# Minibinder mutations against a hydrogenase maturation protease

The target was the hydrogenase maturation protease of a Marinimicrobia bacterium.

Target sequence: MNFSQLKCYIDRSGYRKILLLGLGNEFRGDDQAGLLLAKVLKERLASDYDINLVLAGTNPENYLDKIIEFAPDVVFVVDSADMKEEPGVVRMVNRSDLDGNLFSTHAFSPGLIEDYVRSQIDCEFKYLLIQGRSFLLGHPISNEVKKSIEEFR

Starting 65-residue binder: PPKTIDEQIAEKLRMYRAEVRHLRRLVAEADPRDVEKIGLTKREIAFIIKVIRGLEEFQARRAAQ

Computed backbone of the complex, before any changes:
């Protein structure tokens, strides 16, 4: 998935208020990629939509009130994963595909966040995942992942 | 036929209540010296309980219209 495909999806869906929920650990190589991609997407989408950026790191449970108060049409959970793809590949996946070990470093499953928020307000959740190469502590973001994120700029 | 919204809520409540019971057993069985693991598990339990309460509230609102 590239930016043009994402924007086409957003426009066809009729979403106007969008919350970007960036997840990741800035100290674990490509595990920071969700945070960086969310920032780039905020910059690129802000002129066309009502965008709120939440950089939740590894603690999305601390930001529930902010999500609910914004009352978005959609929350995009932006995160890195091991989807067994080439590093830097971006995919929008269904929640049913999130089971197992896709998220090695987060305190809570994003599905728990979705269930709570949707118990309070009527909004959609979509999962925008970027394939990482390395999630090792102290490693920088890999070149392939960095390049892919910059293509969304 | 797809599950109704009320059936989905009931299934999630059952699943999350079971997960809380499971995690409480893990805390009870854990090495007390493993302070970080115990702390993270207790935080997860607390958050799942918050999710359960949110779903119960949602269920109650649906019953009341």
């Amino acid at each position: 998935m590239n930016f043009s495909q994402l924007k086409c999806y957003i426009d066809r869906s009729g979403y106007r208020k969008i919350l970007l929920l960036g997840l990741g650990n800035e100290f674990r190589g490509d595990d920071q990629a969700g945070l960086l991609l969310a920032k780039v997407l905020k910059e690129r989408l802000a002129s066309d939509y009502d965008i709120n950026l939440v950089l939740a790191g590894t603690n999305p449970e601390n930001y529930l009130d902010k999500i609910i108060e914004f009352a978005p049409d959609v929350v995009f959970v932006v995160d890195s994963a091991d989807m067994k793809e080439e590093p830097g590949v971006v995919r929008m996946v269904n929640r049913s595909d999130l089971d197992g070990n896709l998220f090695s470093t987060h305190a809570f499953s994003p599905g728990l966040i979705e269930d709570y928020v949707r118990s309070q307000i009527d909004c959609e959740f979509k999962y925008l995942l970027i394939q990482g190469r390395s999630f090792l502590l102290g490693h920088p973001i890999s070149n392939e992942v960095k390049k892919s994120i910059e293509e969304f700029r | 036929p797809p599950k109704t919204i009320d059936e989905q809520i009931a299934e999630k409540l059952r699943m999350y209540r079971a997960e809380v019971r499971h995690l409480r057993r893990l805390v009870a069985e854990a090495d007390p010296r493993d302070v970080e693991k115990i702390g993270l598990t207790k935080r997860e339990i607390a958050f799942i309980i918050k999710v359960i309460r949110g779903l119960e509230e949602f269920q109650a609102r649906r019953a009341a219209q």

Every structure and every effect on binding described here was computed, and none was measured.

## Helix 2 across the target surface

The first candidate combined L40E and F47L, both in helix 2 of the binder, and its predicted affinity was much higher than that of the starting design. F47 had lain against target E61, L64, F108, L112 and I113, whereas the smaller leucine met only E61, F108 and L112. E40 grazed target F108, and binder V51 gained contact with target D115. The aromatic ring may have been too bulky, but neither mutation could be credited alone. This became the working design.

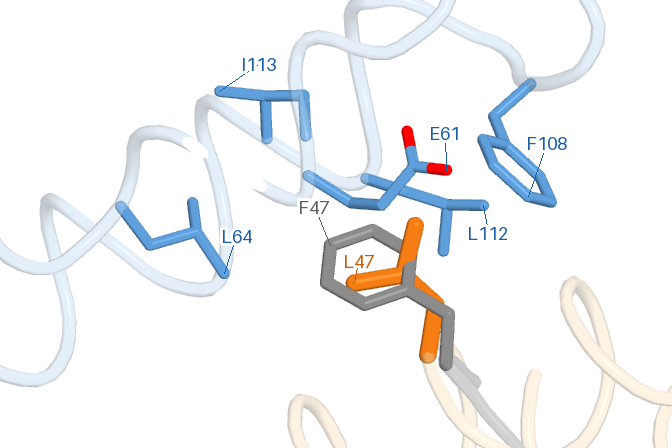
F47L beside target E61, L64, F108, L112 and I113, with the old side chain in gray, the new one in orange and target residues in blue. Here and below, any dashes link polar atoms that lie close in one sampled model; the discussion ignores those that don't recur across predictions.

The predicted effect of L47I with V51I was strongly detrimental. These positions, a helical turn apart, had both rested on target L112, and the candidate could not be placed on the target with confidence. There were thus no reliable new contacts to explain the loss, and the pair was dropped.

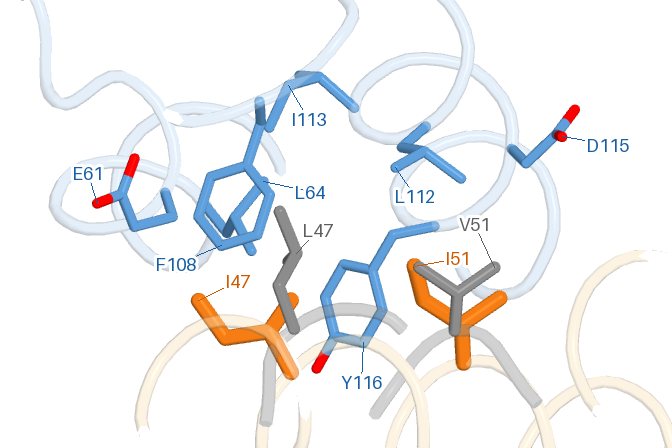
L47I and V51I with target residues including F108, L112, D115 and Y116.

With G54A, the binder was expected to bind less avidly. Glycine had only skimmed target Y116, S119 and Q120. The added methyl group leaned on Y116, but binder V51 lost target D115, suggesting that even a small side chain hindered the close approach of helix 2. Glycine stayed.

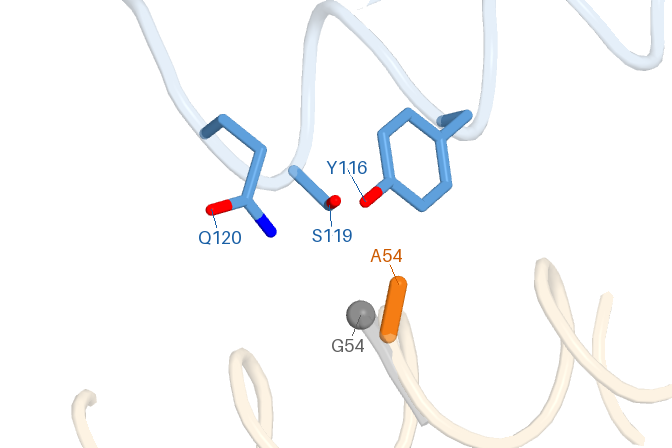
G54A near target Y116, S119 and Q120.

F58K greatly improved modelled engagement of the target. Toward the end of helix 2, phenylalanine had rested on target S119, while lysine formed a hydrogen bond to the backbone of target R118. A flexible hydrogen-bond donor probably suited this polar site better than a hydrophobic ring. K58 joined the working design.

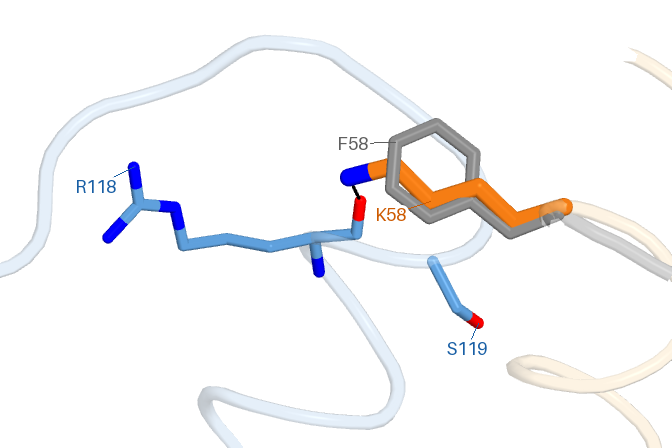
F58K beside target R118 and S119.

## The hydrophobic patch around target L112

Variant L47M had higher predicted affinity than the working design. Methionine kept leucine's contacts with target F108 and L112, left the charged E61, and reached L64, I113 and Y116. Its unbranched, flexible chain apparently fitted further into this hydrophobic patch. Binder R43 also gained a hydrogen bond to the backbone of target T58. M47 was carried forward.

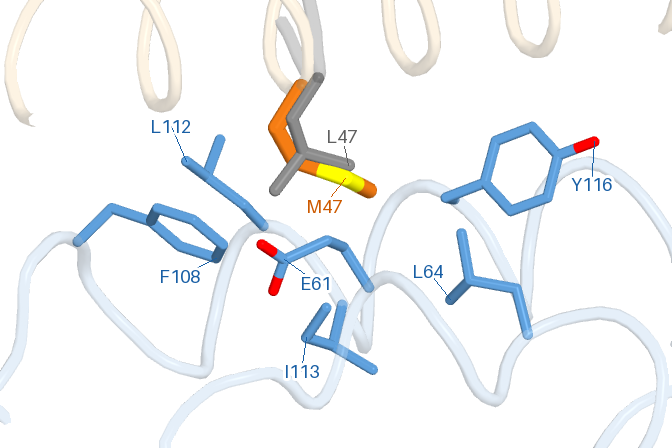
L47M among target E61, L64, F108, L112, I113 and Y116.

The computed effect of M47Q on binding was very unfavorable. Glutamine is about as long as methionine, but its polar amide gave up the whole hydrophobic patch and touched only target E61. Binder R43 also lost its hydrogen bond to target T58, its salt bridge with E61 and its contact with F108. Length alone did not seem to suffice, and methionine was retained.

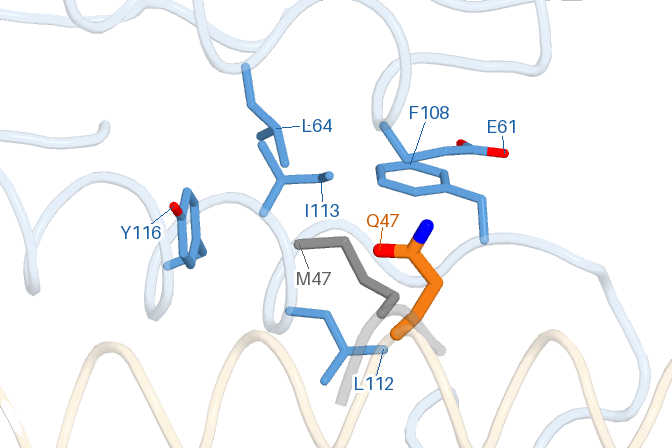
M47Q with target E61 and the patch formed by L64, F108, L112, I113 and Y116.

I48F gave a binder predicted to hold the target less tightly. Both side chains lay against target L112, so the larger ring found no new partner, while binder R43 came away from target T58, E61 and F108. The extra bulk may have shifted helix 2. The mutation was not kept.

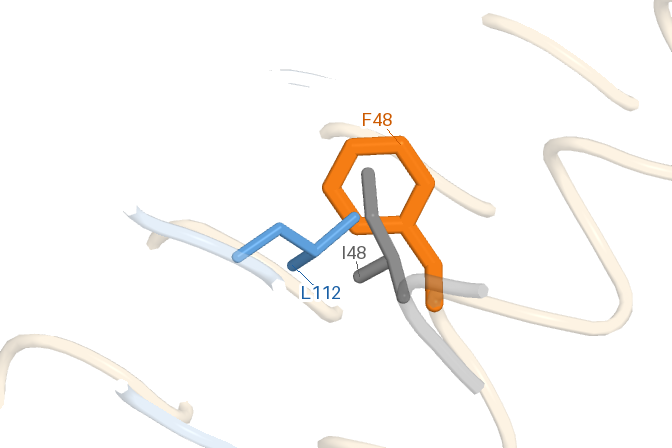
I48F against target L112.

## The start of helix 2 and the helix 1 contact

Together, R43W and M47G sharply reduced modelled engagement. Tryptophan lay on target E61 and A107 without arginine's salt bridge or hydrogen bond, and glycine hardly reached target F108 and L112. Binder E44 lost target F108 and binder K50 lost target L64, although binder Y16 gained a hydrogen bond to target R95. Both the missing polar bonds and the emptied patch could have contributed, and the pair was discarded.

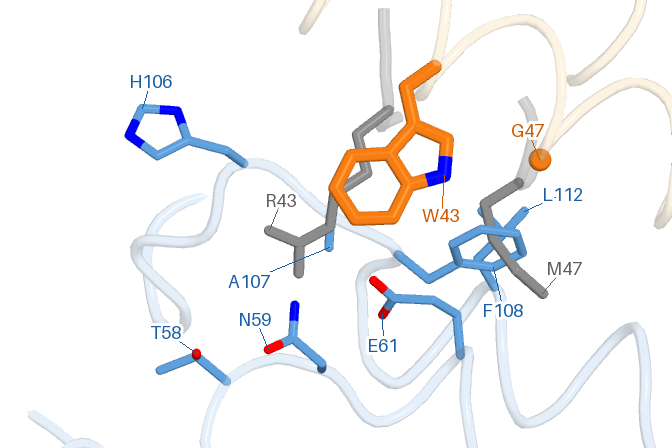
R43W and M47G with target residues including T58, E61, A107, F108 and L112.

Variant R43K had lower predicted affinity. Lysine preserved the positive charge but made neither the salt bridge with target E61 nor the hydrogen bond to T58, and only brushed F108. Binder M47 also lost target I113. Arginine's longer reach and broad guanidinium group probably let it serve several partners at once, and it remained in place.

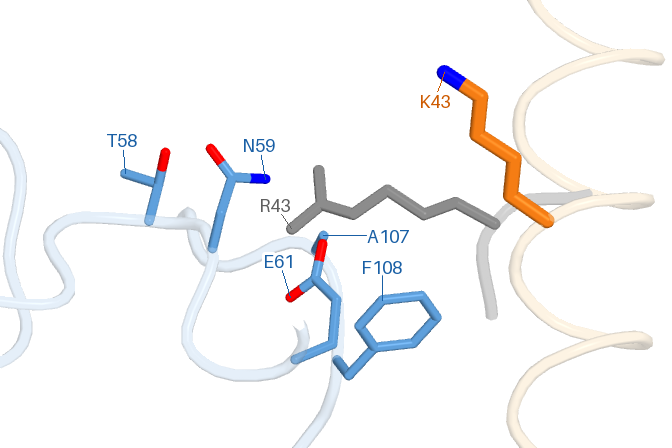
R43K near target T58, N59, E61, A107 and F108.

The predicted effect of Y16L, in helix 1, was about neutral. Tyrosine had lain against target L112 and D115 and hydrogen-bonded to D115, whereas leucine made no lasting contact. New contacts may have compensated, as binder K12 and M15 met target L112 and binder E40 met target A107. With no clear gain, the working design kept Y16.

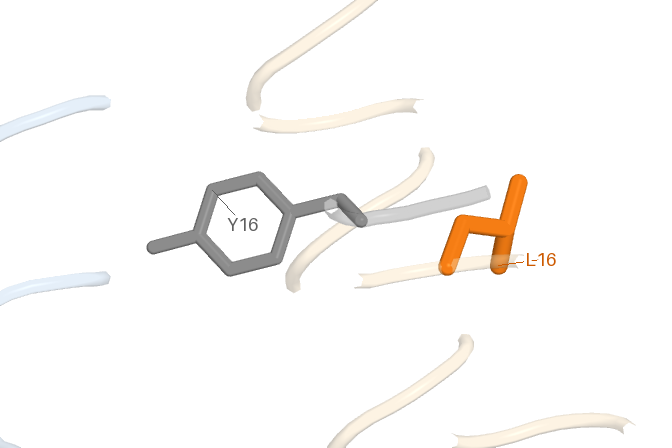
Y16L, with the old binder laid onto the new pose and no target residue close enough to be drawn.

## The interface core and its flanks

With M47W, the binder was expected to bind far less avidly. Tryptophan touched all of methionine's target partners and E61 as well, yet binder R43 lost target T58, E61 and F108. The large, rigid ring may have filled the patch at the cost of displacing this neighbor. It was not adopted.

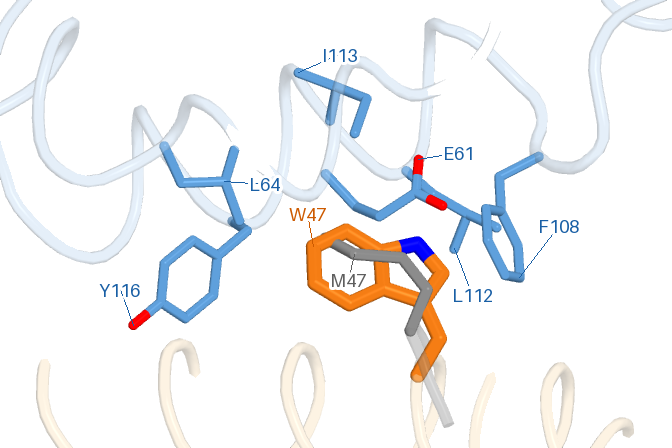
M47W among target E61, L64, F108, L112, I113 and Y116.

V51P greatly reduced computed engagement. Valine had sat against target L112, D115 and Y116, and the proline candidate yielded no dependable bound arrangement. Proline lacks the backbone amide hydrogen that a helix relies on, so it probably distorted helix 2 at the center of the interface. Valine stayed.

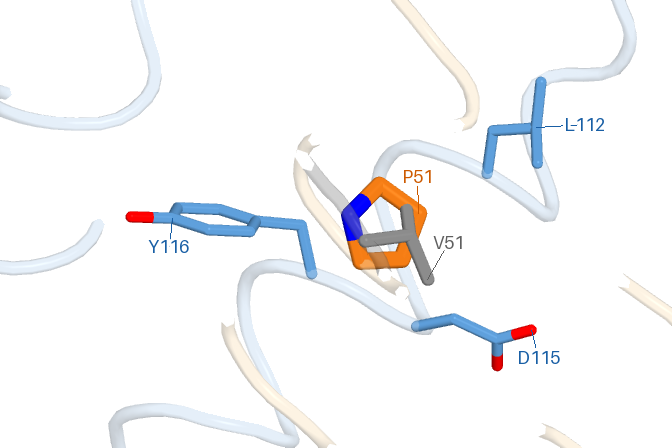
V51P, with the variant laid onto the earlier design's pose, beside target L112, D115 and Y116.

Variant R43L had lower predicted affinity than the working design. Leucine could not form arginine's bonds to target E61 and T58, and made only a glancing contact with F108. Binder M47 lost target I113, and binder K58 came off target S119. As with lysine, losing the polar bonds appeared to loosen contacts further along the helix, so R43 was kept.

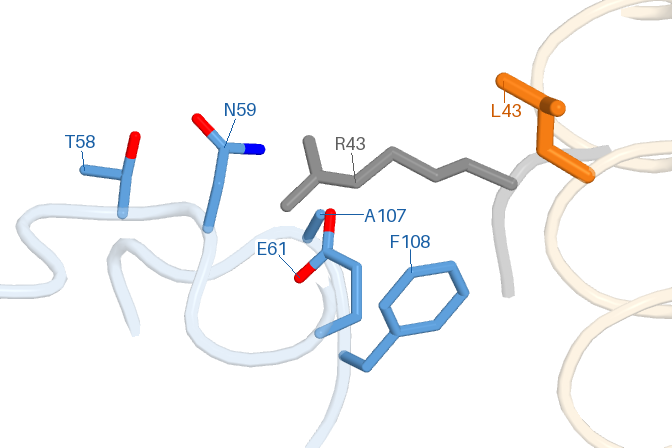
R43L near target T58, N59, E61, A107 and F108.

The modelled effect of Y16W with R43K was strongly detrimental. Tryptophan reproduced tyrosine's contacts with target L112 and D115, hydrogen bond included, while K43 again missed target T58 and E61. Binder M47, K50 and E57 lost target I113, L64 and Q120, respectively. Binder L55 gained target S119, but binder K12 came near the like charge of target R118. The drop exceeded that of R43K alone, suggesting a cost from W16 that its own contacts did not explain. Neither mutation was kept.

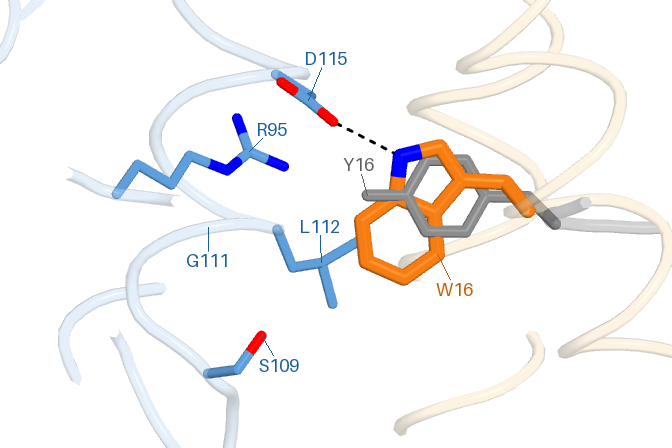
Y16W with target R95, S109, G111, L112 and D115.

## The helix 2 face opposite target Y116 and S119

With M47F and K58F, which restored both starting phenylalanines, the binder was predicted to bind much less avidly. F47 covered most of the patch but touched target E61 in place of Y116, and binder R43 lost target T58, E61 and F108. F58 rested on target S119 without the hydrogen bond to R118. The result agreed with the earlier gains at these positions, though it did not separate their shares. M47 and K58 remained.

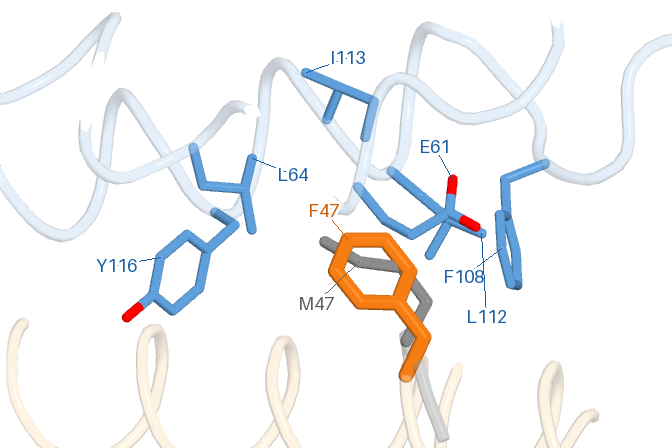
M47F among target E61, L64, F108, L112, I113 and Y116.

K50I markedly reduced predicted engagement. Lysine had stretched across target L64 and Y116, while the shorter, branched isoleucine reached only Y116. Binder M47 lost target I113 and Y116, and binder R43 lost its bond to target T58. A new hydrogen bond from binder Y16 to target R95 did not offset this. Lysine's long carbon chain seemed to help cover the edge of the patch, and it was retained.

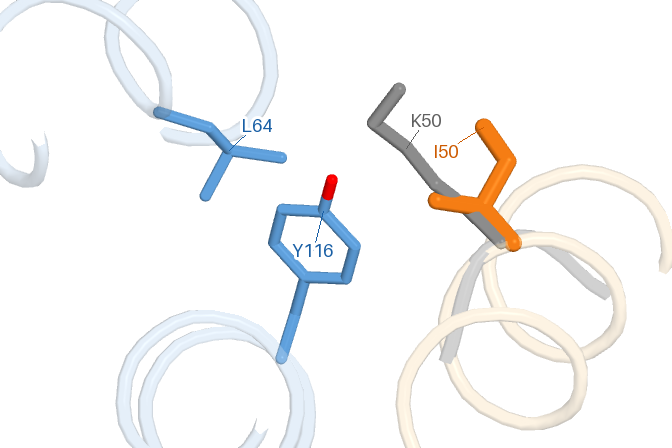
K50I beside target L64 and Y116.

Variant K58H had lower computed affinity. Histidine still touched target S119 but, like phenylalanine, made no hydrogen bond to the R118 backbone, probably for lack of lysine's reach and flexibility. Binder R43 lost its bond to target T58, and binder M47 slipped off target I113 and Y116. Lysine stayed.

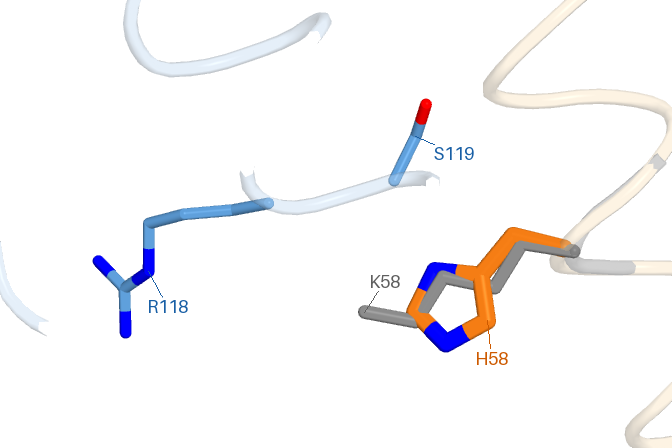
K58H beside target R118 and S119.

The predicted effect of M47V was unfavorable. Valine touched only target E61 and F108, giving up L64, L112, I113 and Y116. Binder R43 lost its bond to target T58, and binder V51 lost target Y116. Although hydrophobic, valine appeared too short to span the patch, and methionine was kept.

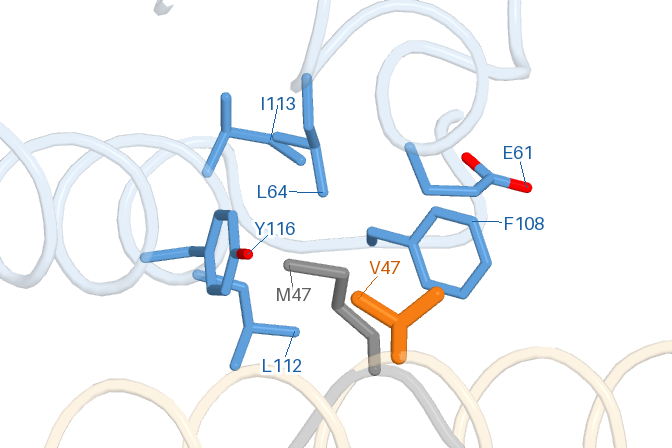
M47V among target E61, L64, F108, L112, I113 and Y116.

## The resulting complex

The best design overall came from the L47M candidate and differed from the start by L40E, F47M and F58K. It was predicted to bind far better than the starting design, with a confidently modelled interface.

Final sequence: PPKTIDEQIAEKLRMYRAEVRHLRRLVAEADPRDVEKIGETKREIAMIIKVIRGLEEKQARRAAQ

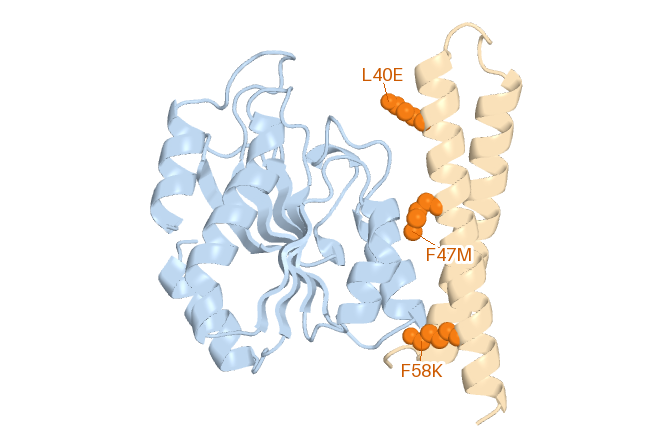
The whole final complex, with the target in pale blue, the binder in pale orange and the side chains that differ from the start as orange spheres.

## What the target wants from a binder

The predictions favored a continuous helix 2, with a hydrophobic center and polar bonds at both ends. Binder position 47 did best with a long, flexible, nonpolar methionine spanning target L64, F108, L112, I113 and Y116. Around it, the favored residues were I48 and V51 on target L112, the long K50 across target L64 and Y116, and glycine rather than alanine at 54.

At one end, the predictions favored arginine at binder position 43, bonding to target E61 and the T58 backbone. At the other, they favored lysine at 58, reaching the target R118 backbone. Binder E57 and R61 also bonded there, to target Q120 and the S119 backbone, but were never varied. In helix 1, K12 and Y16 engaged target D115, although leucine served about equally well at 16. E40 was never tested alone.

The predictions argued against aromatic bulk at 47, 48 and 58, short or polar side chains at 47, isoleucine at 50, proline at 51, and replacing R43, even with lysine. Extra contacts at one position were no advantage in the models when they came at the expense of neighboring polar bonds.